The target is the thiamine biosynthesis protein ThiS from Alphaproteobacteria.

Target sequence: MTLISTLGIVVHLLINGKDHDDLPDGLTVATLIAHLGLPERKIAVERNREVVPKSAYAETVLETNDVLEIIHFIGGG

Starting binder sequence: SEEEELEIDIDEVARELLAHPGETVVVPANPNPKLAERYAKLIIKKLRKDAKFADAEAAAIKRDGRWRFIFQSDKGNVLQATLVPKGANQ

Predicted complex (target, then binder):
Amino acid sequence: MTLISTLGIVVHLLINGKDHDDLPDGLTVATLIAHLGLPERKIAVERNREVVPKSAYAETVLETNDVLEIIHFIGGG
Amino acid sequence: SEEEELEIDIDEVARELLAHPGETVVVPANPNPKLAERYAKLIIKKLRKDAKFADAEAAAIKRDGRWRFIFQSDKGNVLQATLVPKGANQ
């Protein structure tokens, strides 16, 4: 059972070219990254063609139809 | 040294990035993926000489026919470049 708010709003995101339709309202970049199991120190994030700096992950609230690019840093071993 | 046949001036790009924080620096180039990765590695090596970016990492992505490079410090300071193909007849 998806824990959607009693307001009934779900968020649709396009992440790396793939649709994600069942996301709860109120996700931030930080909580999305954690939900996806991604290592914050190994990636860069762009939202709607703009870089989201790591210092802004917790305060950047995602909205429906946001387009995210999650890009791994070069040289990870 | 085959690596020295670079289409761009790495030192100049690094200087431009450091001089224009908060802007996207435009670089005329259209490298293949291997060369693009090499450019990003060379640029970040130069950027790491600046104290703000000593721990920075580089990311590269090609979007709409153009390479974007993102350089981010552990504290979240960001420098970025877009590689735009030179003024061809397209």

All structures and binding effects here are computed rather than measured, so they may be mistaken.

The first variant carries D74→E, in a binder loop where the aspartate forms a salt bridge with target K54. The swap is predicted to be neutral. Glutamate makes the same salt bridge, so the loop seems to accommodate an extra methylene without profiting from it, and D74 stays.

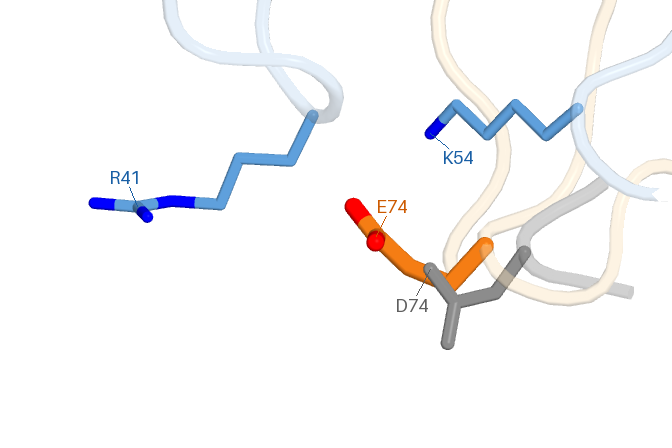
D74→E near target R41 and K54, with the old side chain in gray, the new one in orange and target residues in blue. Each close-up shows one of several predicted models, with close polar atoms joined by dashes; the text follows the consensus of the predictions, so the two can differ.

S73→R replaces a serine in the binder's third strand that only grazes target K54. Predicted binding is weaker, and the serine is kept. The variant cannot be placed reliably on the target, though a long, positive side chain would plausibly be unwelcome near that lysine.

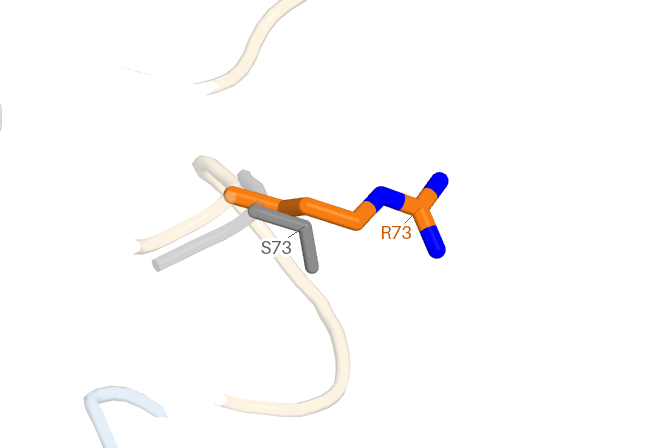
S73→R, with no target residue close enough to be drawn.

On the same strand, Q72→E changes a glutamine that lies against target K54 and hydrogen bonds to its backbone. The modelled interaction gets stronger, making this the best design so far. E72 keeps both contacts and adds a salt bridge to K54, while binder D74 loses its own. Glutamate has nearly the shape of glutamine, and the charge pairing probably works better from a residue already held against the lysine than from the loop.

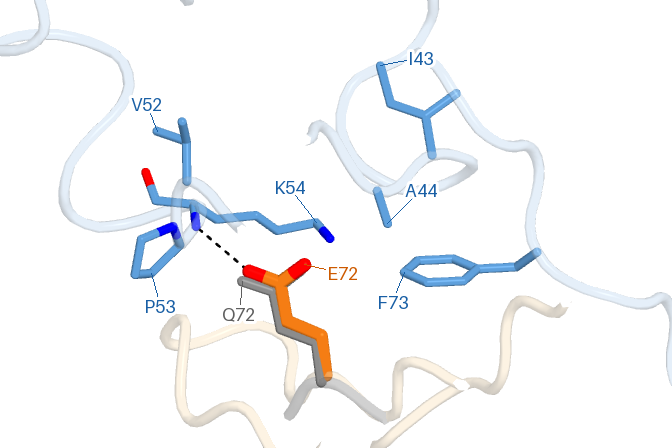
Q72→E among target I43, A44, V52, P53, K54 and F73.

E72→D shortens that new glutamate, with its hydrogen bond, packing and salt bridge to target K54, by one carbon. This is expected to reduce affinity sharply, so E72 stays. No dependable complex emerges, but charge alone appears insufficient: the side chain probably needs the length that glutamine and glutamate share to reach the target backbone.

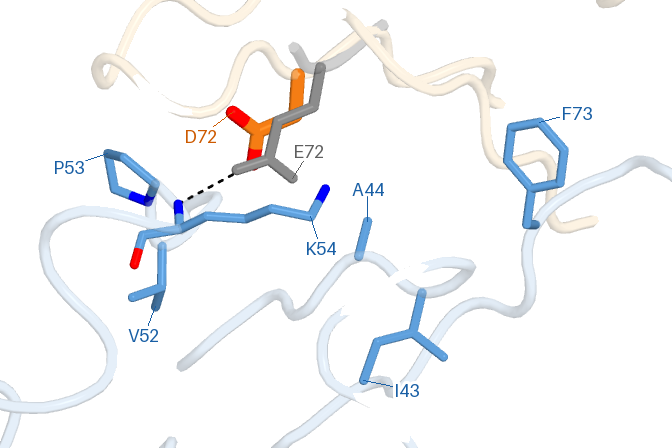
E72→D with target K54 and the surrounding I43, A44, V52, P53 and F73.

In the binder's fourth strand, Q80→Y puts an aromatic ring in place of a glutamine that just brushes target V51. The predicted effect is strongly negative, and the swap is dropped. The ring may be too bulky for this edge of the interface, but the binding mode is too uncertain to show a cause.

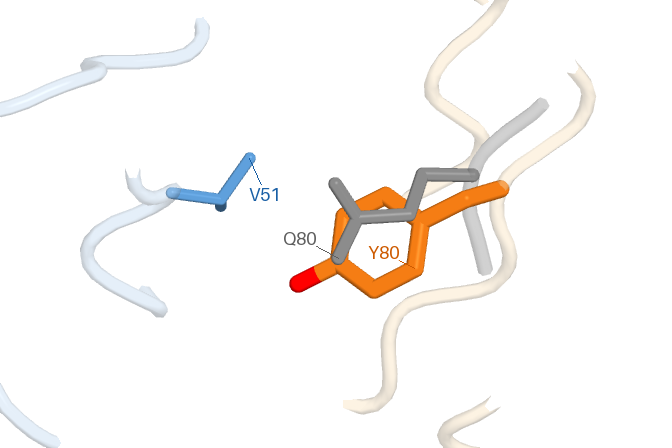
Q80→Y beside target V51.

A59→S adds a hydroxyl to an alanine in the binder's second strand that nestles against target I71 and F73. Predicted binding is much weaker, and alanine is retained. There is no trustworthy structure of the bound variant, but a methyl group likely fits snugly against these hydrophobic side chains, where a hydroxyl would need both extra room and a hydrogen bond partner.

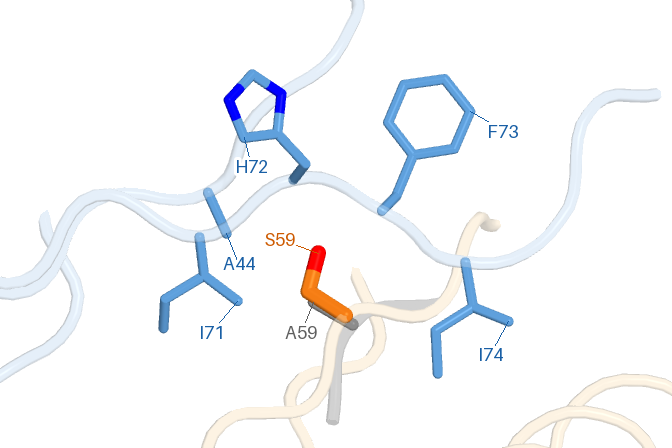
A59→S facing target A44, I71, H72, F73 and I74.

D64→A removes a binder loop carboxylate that pairs with target R49. The swap is predicted to be highly deleterious and is not kept. With alanine, the binder's position on the target becomes uncertain. Losing the salt bridge is the simplest explanation, although aspartates often stabilize turns and this one may also shape its loop.

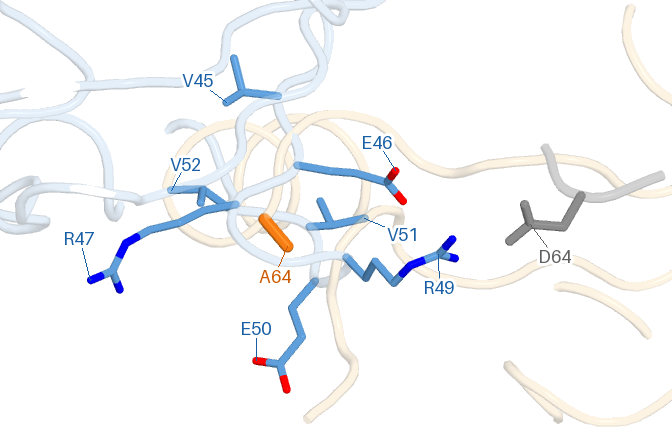
The D64→A variant laid onto the earlier design's pose, with target R49 and neighbors including E46, R47, E50 and V51.

Over in the binder's second helix, A40→F greatly enlarges an alanine that has only glancing contact with target I74. The modelled interaction gets far weaker, so A40 remains. No clear bound arrangement is found. Although phenylalanine is chemically a good partner for isoleucine, there may be no room for it here.

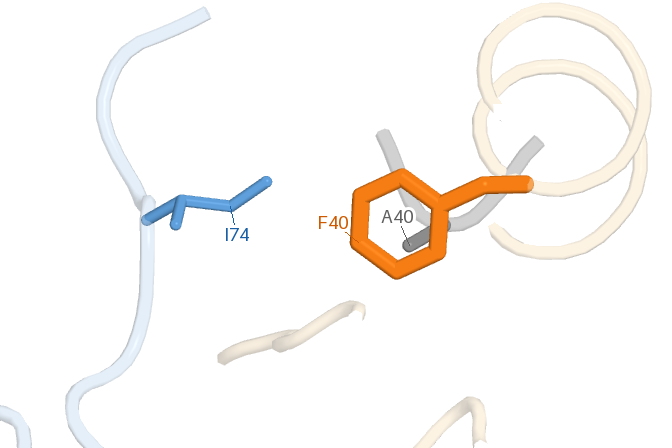
A40→F next to target I74.

A60→V enlarges a second-strand alanine that scarcely reaches target I71 and I74. The predicted effect is positive, and V60 joins E72 in the best design so far. The valine now rests against target I74, and binder A58 gains a packing contact with the same residue. Valine suits a strand, and its extra methyl groups probably fill a small hydrophobic gap beside the isoleucine.

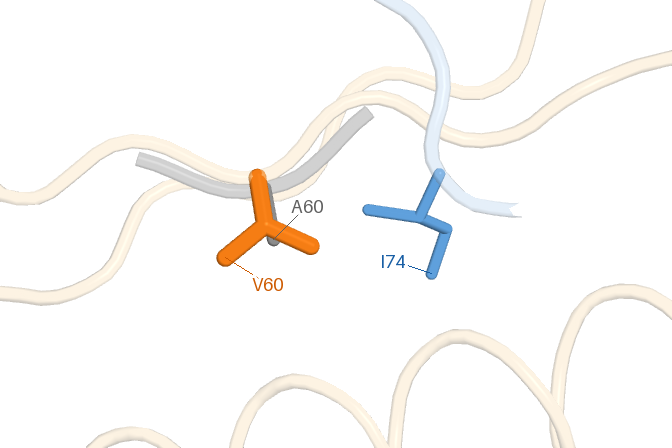
A60→V alongside target I74.

Nearby, A58→Y alters the binder alanine that now both touches target I74 and shares a backbone hydrogen bond with it. The swap is expected to reduce affinity greatly and is set aside. The new contacts cannot be read with confidence, but a large ring could keep the two backbones from approaching closely enough to bond.

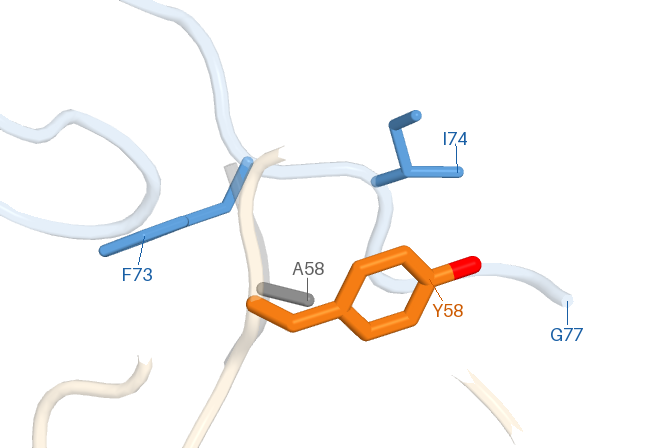
A58→Y with target F73, I74 and G77.

I70→L moves the branch point of a third-strand side chain that lies across target A44, E46 and V51. Predicted binding is far weaker, so isoleucine stays. Leucine still meets target A44 and V51 but no longer E46, and binder I61 loses its contact with target E69. Since the isomers have the same size and similar hydrophobicity, shape is the likely issue, perhaps along with isoleucine's greater preference for strands.

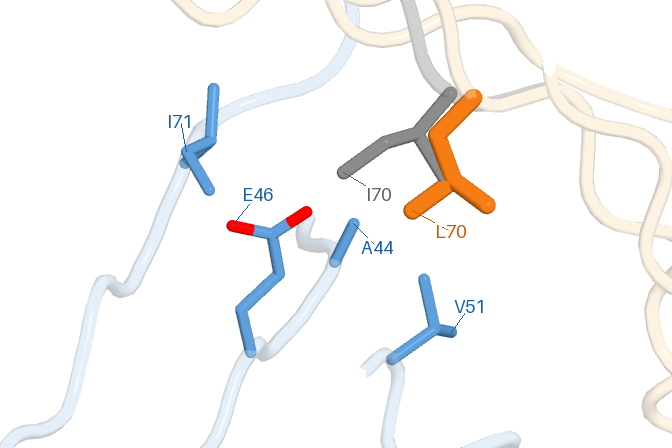
I70→L against target A44, E46, V51 and I71.

A58→I brings a branched aliphatic side chain to the binder position where alanine packs against target I74 and bonds to its backbone. The predicted effect is strongly negative, and A58 is kept. The complex is poorly defined. A hydrophobic residue that favors strands fails as tyrosine does, which points to bulk as the problem.

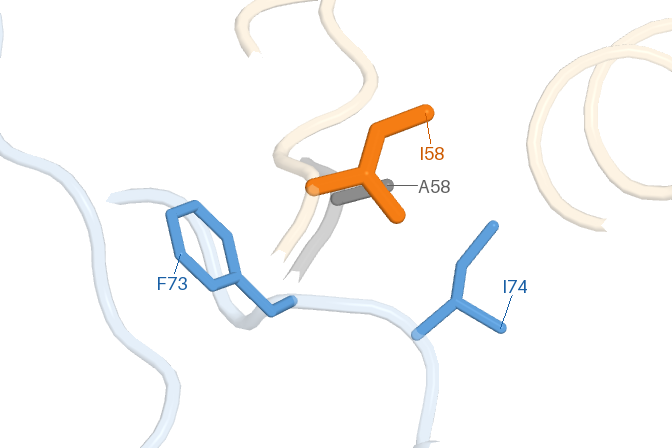
A58→I near target F73 and I74.

A58→S makes a smaller change at the same contact with target I74, adding only a hydroxyl. Here too the modelled interaction gets much weaker, and alanine stays. Again there is no reliable geometry to inspect. Taken together, tyrosine, isoleucine and serine suggest that this position needs a side chain that is both small and nonpolar.

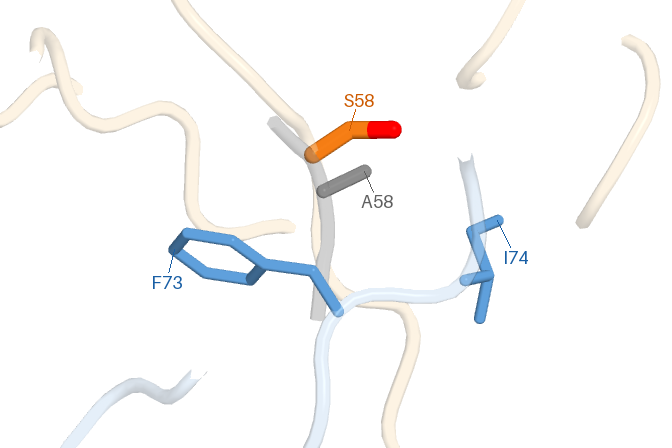
A58→S near target F73 and I74.

Back on the second helix, A40→T gives a modest, branched side chain to the alanine that skims target I74. It is predicted to be severely deleterious and is discarded. The binder finds no convincing placement. Threonine may already be too large for the site, and it is also less at home in a helix than alanine.

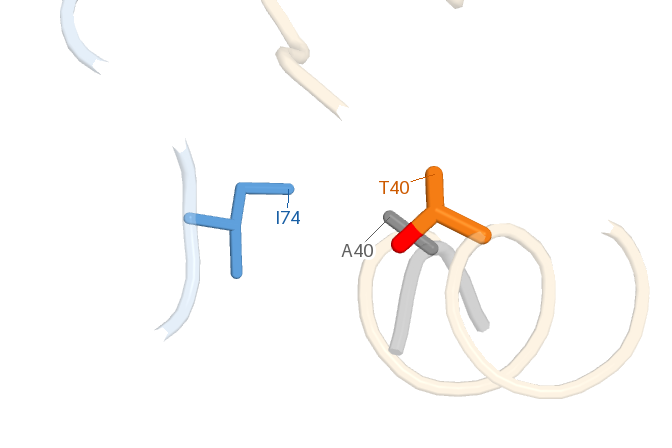
A40→T beside target I74.

A40→D puts a negative charge in place of that same alanine at the fringe of target I74. Predicted binding is much weaker, leaving A40 in place. The bound structure is again uncertain, but with aromatic, polar and charged replacements all faring poorly, limited space is the likely common cause, possibly within the binder's own fold.

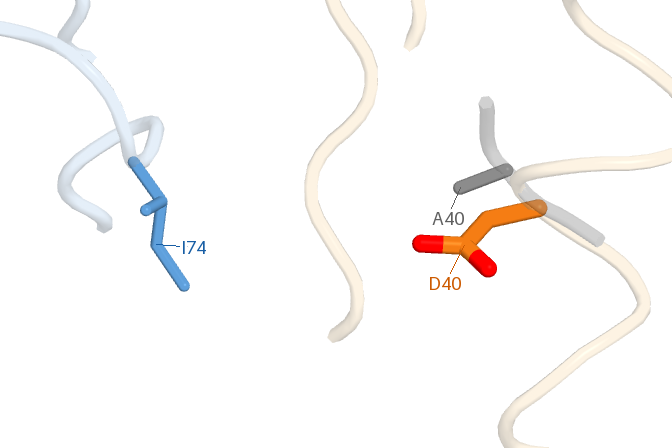
A40→D beside target I74.

One helical turn earlier, E37→T replaces a binder glutamate that leans on target I74. The swap is expected to enhance affinity, and it enters the best design so far. Threonine hardly touches I74, so added contact does not explain the gain. Removing a charged group from beside a hydrophobic side chain may be what helps.

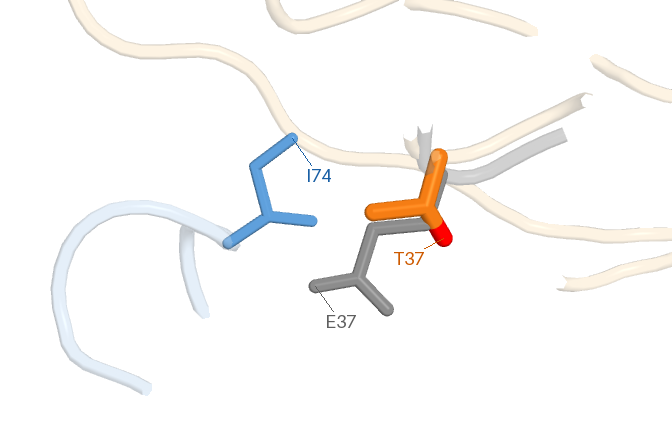
E37→T with target I74.

A59→V adds hydrophobic bulk to the second-strand alanine seated against target I71 and F73. The modelled interaction gets far weaker, and the swap is not carried forward. Its contacts cannot be assigned reliably. Because nonpolar valine and polar serine are both unfavorable, a tight fit around the methyl group is a better explanation than polarity alone.

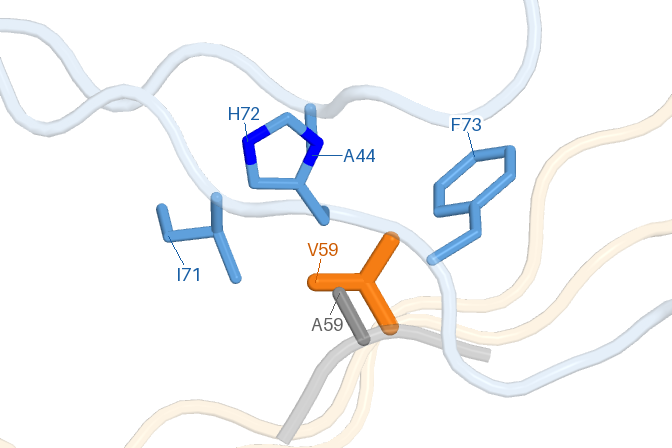
A59→V facing target A44, I71, H72 and F73.

The best design overall combines E37→T, A60→V and Q72→E. Its predicted binding is much stronger than that of the starting binder, and its interface is modelled with confidence.

Final binder sequence: SEEEELEIDIDEVARELLAHPGETVVVPANPNPKLATRYAKLIIKKLRKDAKFADAEAAVIKRDGRWRFIFESDKGNVLQATLVPKGANQ

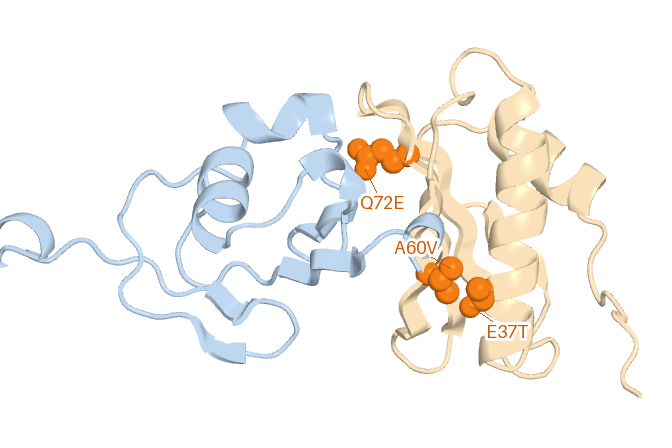
The whole final complex, with the target in pale blue, the binder in pale orange and the side chains from E37→T, A60→V and Q72→E as orange spheres.

For this target, the predictions favor a binder strand fitted closely to the hydrophobic patch of target I71, F73 and I74, with a backbone hydrogen bond to I74. On the binder, that means alanine at 58 and 59 and valine at 60, flanked by the untested contacts of E57 and I61. In the adjacent helix, where binder K41 also touches target I74, they favor alanine at 40 and threonine over glutamate at 37. Binder position 70 does better with isoleucine than leucine against target A44, E46 and V51, while binder V78, also untested, covers target V51 and P53.

Around this packing, the predictions favor complementary charges: a binder glutamate at 72, long enough to engage both the backbone and the side chain of target K54, and a binder aspartate at 64 facing target R49. Binder R63 and R68 pair with target E46, though neither is varied. The changes to avoid are enlarging binder alanines 40, 58 and 59, shortening residue 72, removing the acid at 64, and introducing arginine at 73 or tyrosine at 80.